# Fitting a helical minibinder to YdiU

This site on YdiU, a cytoplasmic protein of Enterobacteriaceae, sets aromatic and aliphatic side chains beside basic ones along a largely helical surface. A binder must cover the nonpolar patches while making up for the water it displaces from charged and polar groups. All structures and binding outcomes here are computed predictions, not measurements.

Target sequence: MWNLQRLAQTLSPFVAVDGLNEALDSYQQVLLTHYGQRMRQKLGFMTELKEDNALLNELFSLMARERSDYTRTFRMLSLTEQHSAASPLRDEFIDRAAFDDWFARYRGRLQQDEITDNERQQLMQSVNPALVLRNWLAQRAIEAVQKRVI

Starting binder, 91 residues: SLEDEIRRESSRLVARLARAETPEEAARVLSRDLRPLAGAQAEMQFRVREAFMHGGPIPESLSRRARHQRLLVDLFDQLEAAGREYRRRRS

Modelled complex:
């Protein structure tokens, strides 16, 4: 953000102003829309609807309050059956009512796409890993080595 | 690799911008070449964020962030040099 204004000042002596502003606006817009497109893939959305950003933000708000694991939550979300309210992810939330409200809207969103649960699960699992070596495991190994240096 | 693609597209943009003879030609170069570069940079930013959010090894996450920052600094430095060259040609 701050760097784009400095770049505009540097280029303004030799780039036509309207073209410069248009190019920089397009650059910034690509950055914003790219994140949304990739997060739609992680949520299992095959199309783009205007409520998608709100669904994602509400999920992040729930996860922040519950201190949810990012990796586990998105991977378990891939197991959703769009016509069933049952979900193993529900047990990860203390505030089950808040999860149920969000999950009903999430399932309704999945039903807007023409894709089977099986196909969606495969696509979601290609971009949502099941397990990642965690920093705390690496940190515990480092600490164990350090304690042996006496 | 994506890093190689960003470097290649950055060099191409800077070289074409340095050869532009009019402000309108420079604007066309920027419009043509900046958008594909933005896409590649956005994907790198996404990959860095994903590595961080998944809690991967701290040294690798920092290395990816550092590489991304260096590519952006290199691009801005090259664009500033093109601007200085343009002023020199006009004086």
């Amino acid at each position: 953000m701050w760097n784009l204004q400095r770049l505009a000042q540097t280029l303004s002596p030799f780039v036509a102003v309207d073209g410069l502003n248009e190019a920089l606006d397009s650059y910034q817009q690509v950055l914003l829309t790219h994140y949304g497109q990739r997060m739609r893939q992680k949520l299992g959305f095959m199309t783009e609807l205007k409520e998608d950003n709100a669904l994602l933000n509400e999920l992040f708000s729930l996860m922040a309050r519950e201190r949810s694991d990012y990796t586990r939550t998105f991977r378990m979300l891939s197991l959703t059956e769009q016509h069933s309210a049952a979900s193993p992810l529900r047990d990860e939330f203390i505030d089950r009512a808040a999860f149920d409200d969000w999950f009903a809207r999430y399932r309704g969103r999945l039903q807007q796409d023409e894709i089977t649960d099986n196909e969606r699960q495969q696509l979601m699992q290609s971009v949502n890993p099941a397990l990642v070596l965690r920093n705390w495991l690496a940190q515990r190994a480092i600490e164990a080595v350090q304690k042996r240096v006496i | 690799s994506l890093e190689d693609e960003i470097r290649r597209e950055s060099s191409r943009l800077v070289a074409r911008l340095a050869r532009a003879e009019t402000p309108e030609e420079a604007a066309r170069v920027l419009s043509r070449d900046l958008r594909p570069l933005a896409g590649a940079q956005a994907e790198m930013q996404f990959r860095v964020r994903e590595a961080f959010m998944h809690g991967g090894p701290i040294p690798e996450s920092l290395s990816r962030r550092a590489r991304h920052q260096r590519l952006l600094v290199d691009l801005f430095d090259q664009l500033e040099a093109a601007g200085r060259e343009y002023r020199r040609r006009r004086s």

Each trial edits the reference, meaning the best design so far, beginning with the starting binder. Residues belong to the binder unless assigned to the target.

Trial 1. With leucine in place of Ala26 and lysine in place of Phe46, the target is predicted to be bound far worse than by the reference. In the reference, these helix 2 residues touch separate patches: Ala26 meets target Phe14 and Val15, and Phe46 meets target Tyr35, Arg38 and Met39. The variant cannot be placed reliably. Leucine may crowd its patch and lysine may repel the arginine, but their effects cannot be separated.

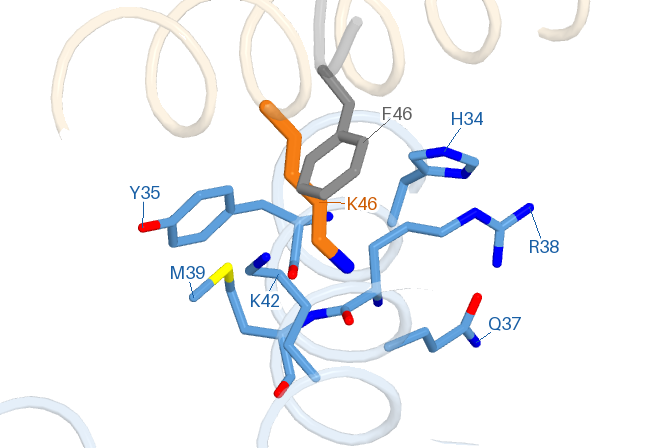
Lysine (orange) in place of Phe46 (gray), overlaid on the reference pose, with target Tyr35, Arg38 and Met39 (blue). Each close-up shows one of several predicted models, with close polar atoms joined by dashes; the discussion ignores those that don't recur across predictions.

Trial 2. Compared with the reference, the binder carrying histidine in place of Arg49 and valine in place of Tyr86 shows essentially no change in predicted affinity. Histidine lies against target Tyr35 without arginine's hydrogen bond, and valine keeps contact with target Phe14. Glu80 also loses its salt bridge to target Arg6, so both polar links seem dispensable here. Neither edit is kept.

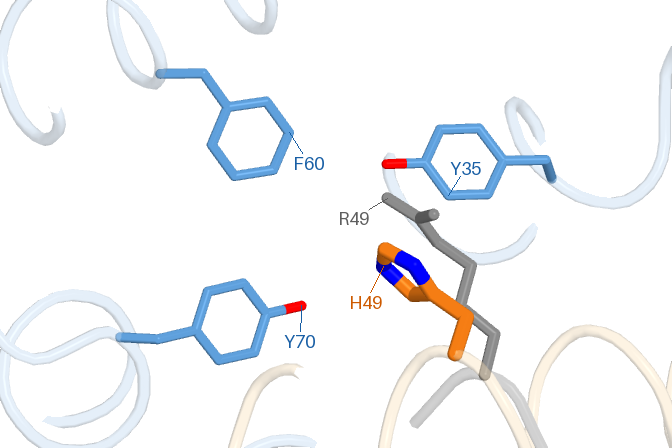
Histidine in place of Arg49, with target Tyr35, Phe60 and Tyr70.

Trial 3. For valine in place of Tyr86 alone, predicted binding stays about level. Either side chain reaches from helix 3 to target Phe14, which suggests that this nonpolar contact needs no second ring. The reference is unchanged.

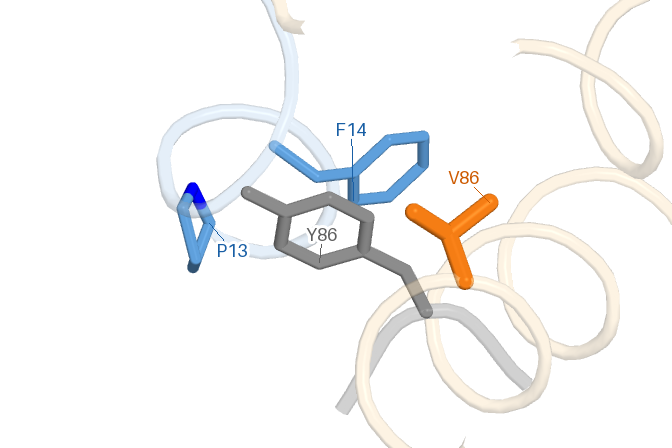
Valine in place of Tyr86, with target Pro13 and Phe14.

Trial 4. With tyrosine in place of Ala42, the modelled binder appears to fall far short of the reference. Alanine's methyl group sits against target Leu31 and His34. Tyrosine also reaches target Val30, but the binder shifts and Ala26 parts from target Phe14. The ring probably needs more room than these closely packed helices allow.

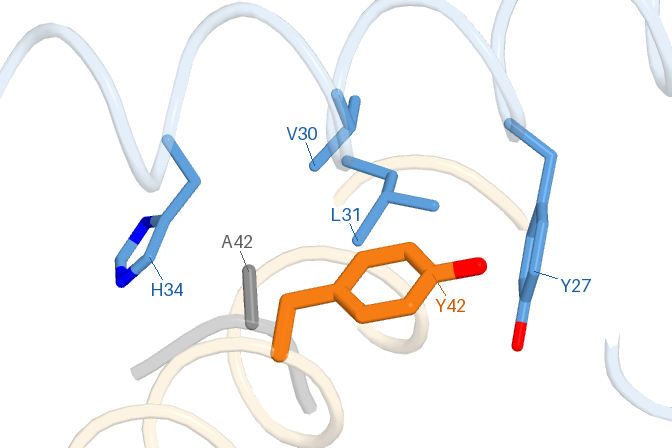
Tyrosine in place of Ala42, with target Tyr27, Val30, Leu31 and His34.

Trial 5. Given tyrosine in place of Phe46, the target is expected to be bound about as well as by the reference. The ring keeps contact with target Arg38 but leaves target Tyr35 and Met39, and Glu80 again loses its salt bridge. An aromatic face against the arginine may suffice. Phenylalanine stays.

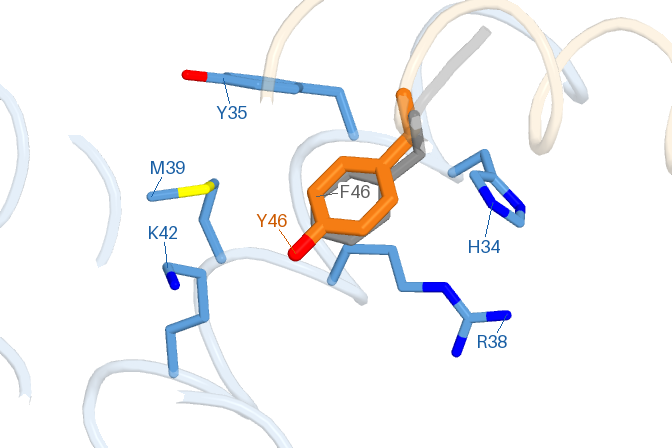
Tyrosine in place of Phe46, with target Tyr35, Arg38 and Met39.

Trial 6. Relative to the reference, the binder with tyrosine in place of Ala42 and glutamate in place of Arg49 shows a large loss of predicted affinity. No dependable arrangement of the complex emerges. Removing the arginine that hydrogen-bonds to target Tyr35 might contribute, but trial 4 shows that the tyrosine alone could account for the result.

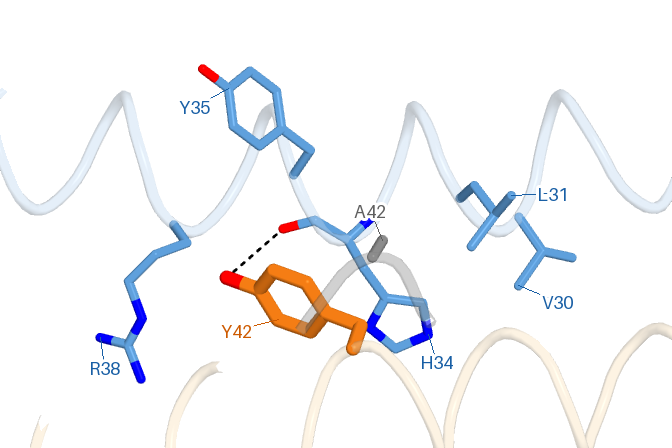
Tyrosine in place of Ala42, with target Leu31, His34 and Tyr35.

Trial 7. For serine in place of Ala26 and valine in place of Tyr86, predicted binding goes up. Serine preserves alanine's contacts with target Phe14 and Val15 and adds a hydrogen bond to the backbone of target Phe14. Arg90 now bonds to that residue's backbone too. Since valine alone is neutral, serine is the likely source of the gain, perhaps with valine's help. Both edits enter the reference.

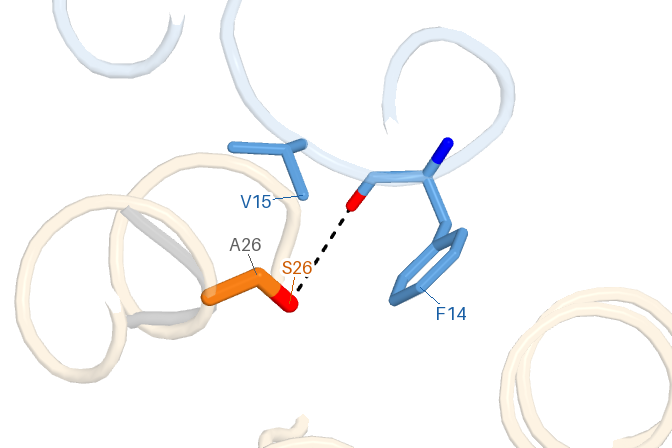
Serine in place of Ala26, with target Phe14 and Val15.

Trial 8. With leucine in place of Ala42 and aspartate in place of Phe76, the binder is predicted to underperform the reference by a wide margin. Its position on the target becomes uncertain. Leucine may overfill alanine's space, while aspartate puts a charge where a ring covers target Arg6 and the nonpolar Leu7. Either edit could be responsible.

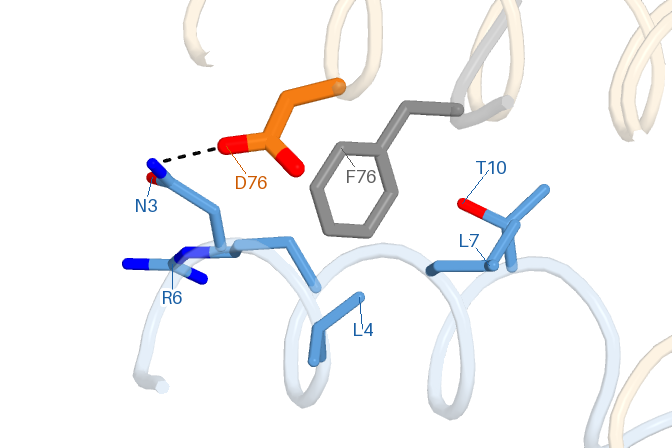
Aspartate in place of Phe76, with target Asn3, Arg6, Leu7 and Thr10.

Trial 9. Given glycine in place of Leu72 and tyrosine in place of Phe76, the target is expected to be held about as well as by the reference. Glycine gives up most of leucine's contact with target Trp2. Tyrosine still covers target Arg6 and Leu7 and hydrogen-bonds to the backbone of target Asn3. These changes may cancel, or each may matter little. Neither is carried forward.

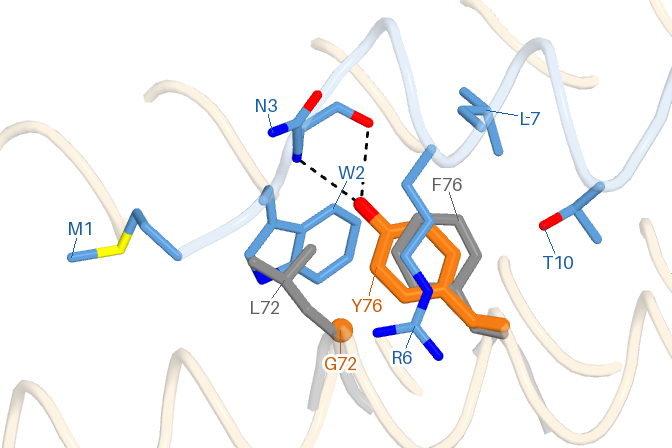
Glycine in place of Leu72 and tyrosine in place of Phe76, with target Trp2, Asn3, Arg6 and Leu7.

Trial 10. Compared with the reference, the binder carrying methionine in place of Ser26 shows a steep loss of computed affinity. Methionine still touches target Phe14 and Val15, but the hydrogen bond disappears, and both Leu17 and Val86 lose contact with target Phe14. The longer side chain probably wedges this region apart.

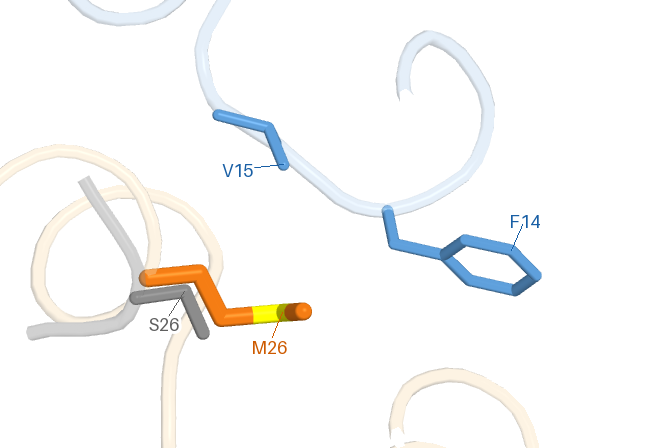
Methionine in place of Ser26, with target Phe14 and Val15.

Trial 11. For leucine in place of Arg64, predicted binding rises. Neither residue at this helix 3 position makes lasting contact with the target, so the contacts do not explain the gain. Leu64 joins the reference.

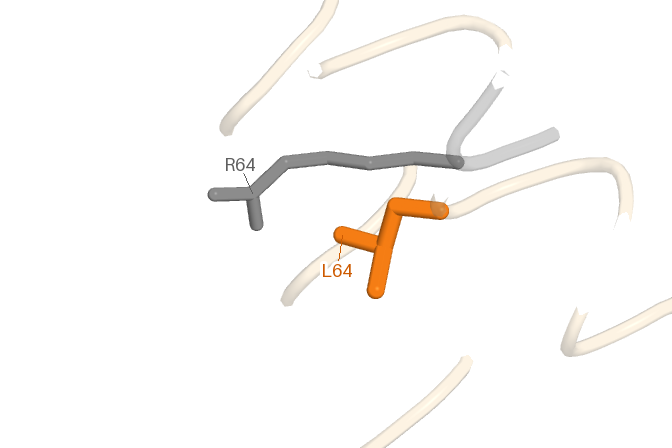
Leucine in place of Arg64, with no target residue near enough to draw.

Trial 12. With glutamate in place of Phe46 and tyrosine in place of Glu50, the modelled binder appears to trail the reference badly. No trustworthy pose is obtained. The edits remove both the ring lying on target Tyr35, Arg38 and Met39 and the carboxylate paired with target Lys42, and either loss may matter.

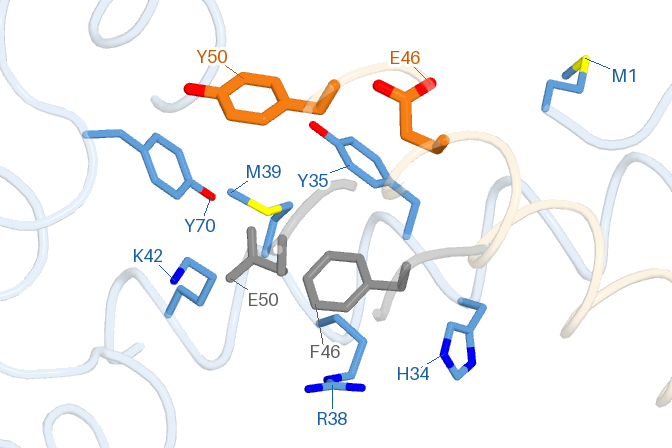
Glutamate in place of Phe46 and tyrosine in place of Glu50, overlaid on the reference pose, with target Tyr35, Arg38, Lys42 and Tyr70.

Trial 13. Given glycine in place of Arg70 and aspartate in place of Val73, the target is predicted to be bound better than by the reference. Neither position touches the target consistently, before or after. Nearby, however, Gln69 gains a hydrogen bond to target Asn3, Leu72 meets that same residue, and Phe76 reaches target Thr10. Farther away, Pro23 loses its backbone hydrogen bond to target Ala16. Helix 3 may settle differently, through either edit or both. The pair is kept.

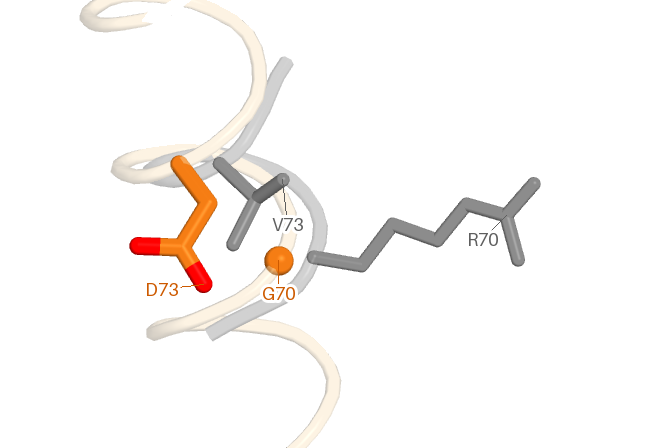
Glycine in place of Arg70 and aspartate in place of Val73, with no target residue near enough to draw.

Trial 14. Relative to the reference, the binder with tryptophan in place of Glu50 and valine in place of Met53 shows a large drop in predicted affinity. Tryptophan adds contacts with target Met39 and Phe74 but forfeits the salt bridge to target Lys42 and the hydrogen bond to target Tyr70. Valine loses methionine's hold on that tyrosine, and His54 leaves target Thr71. Broader packing apparently cannot repay these combined losses.

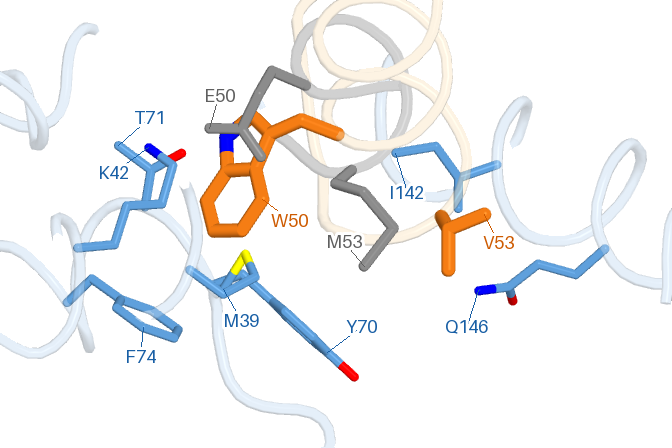
Tryptophan in place of Glu50 and valine in place of Met53, with target Met39, Lys42, Tyr70 and Phe74.

Trial 15. For glycine in place of Met53 and histidine in place of Phe76, predicted binding goes down. Glycine only grazes target Tyr70, on which methionine rests. Histidine hydrogen-bonds to target Arg6 but loses phenylalanine's contacts with target Asn3 and Leu7. Reduced nonpolar coverage at either position is a plausible cause.

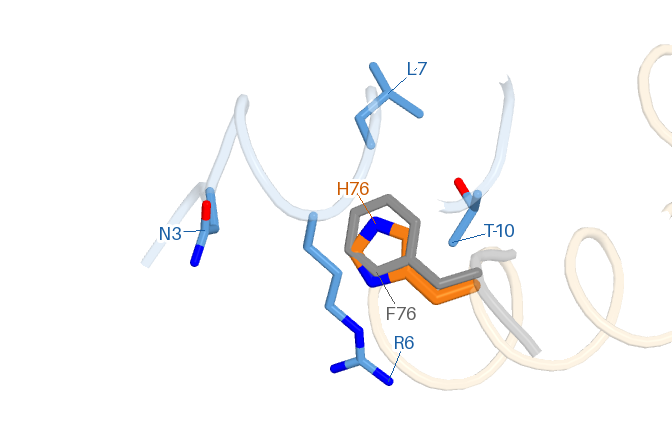
Histidine in place of Phe76, with target Asn3, Arg6, Leu7 and Thr10.

Trial 16. With tyrosine in place of Glu50 alone, the binder is predicted to fall far behind the reference. Tyrosine abandons target Lys42 and Tyr70, instead touching target Pro129 and hydrogen-bonding to the backbone of target Val127. This isolates position 50 and suggests that a neutral ring cannot replace glutamate's charge pairing and fit, consistent with trials 12 and 14.

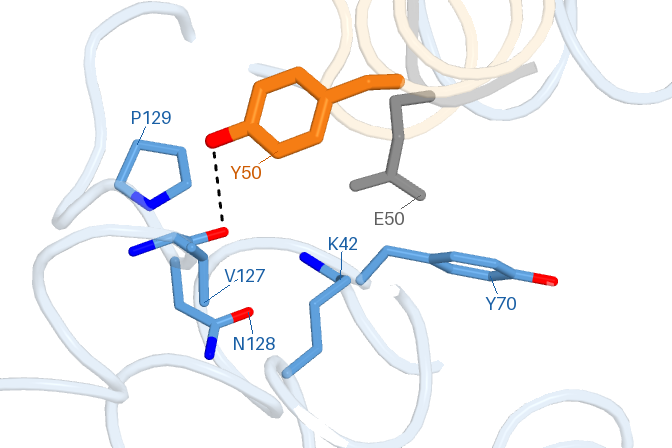
Tyrosine in place of Glu50, with target Lys42, Tyr70, Val127 and Pro129.

Trial 17. Given leucine in place of Glu43 and phenylalanine in place of His54, the target is expected to be bound far worse than by the reference. Leucine loses glutamate's salt bridge to target Arg38 and hydrogen bond to target His34. Phenylalanine retains only the contact with target Tyr70, without histidine's hydrogen bonds to target Lys42 and Thr71. Lost polar pairing is a likely cause, though each edit's share is unknown.

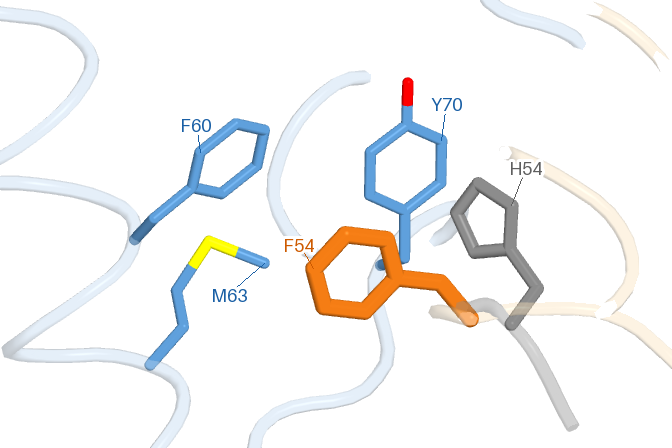
Phenylalanine in place of His54, with the reference binder overlaid on the new pose beside target Phe60, Met63 and Tyr70.

The best design is that of trial 13, which carries Ser26, Leu64, Gly70, Asp73 and Val86 and is predicted to bind far better than the starting binder.

Final sequence: SLEDEIRRESSRLVARLARAETPEESARVLSRDLRPLAGAQAEMQFRVREAFMHGGPIPESLSLRARHQGLLDDLFDQLEAAGREVRRRRS

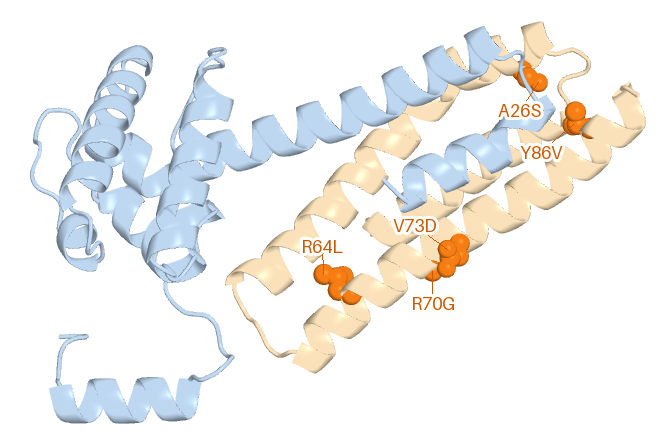
The final complex, with the target pale blue, the binder pale orange and side chains that differ from the start as orange spheres.

The predictions favor a binder whose helix 2 matches the target in size and charge. Position 26 suits a small hydrogen-bonding residue beside target Phe14, and position 42 suits alanine against target Leu31 and His34. Position 46 accepts phenylalanine or tyrosine against target Arg38, while position 50 calls for glutamate facing target Lys42 and Tyr70. Glu43, Met53 and His54 also seem worth preserving, though the evidence comes only from paired edits.

On helix 3, the predictions favor phenylalanine or tyrosine at position 76 over target Arg6 and Leu7, and valine suffices at position 86. Leu64 and the Gly70 and Asp73 pair help without steady contacts of their own. The changes to avoid are bulk at positions 26 and 42, aromatic rings at position 50 and, less certainly, charges at positions 46 and 76.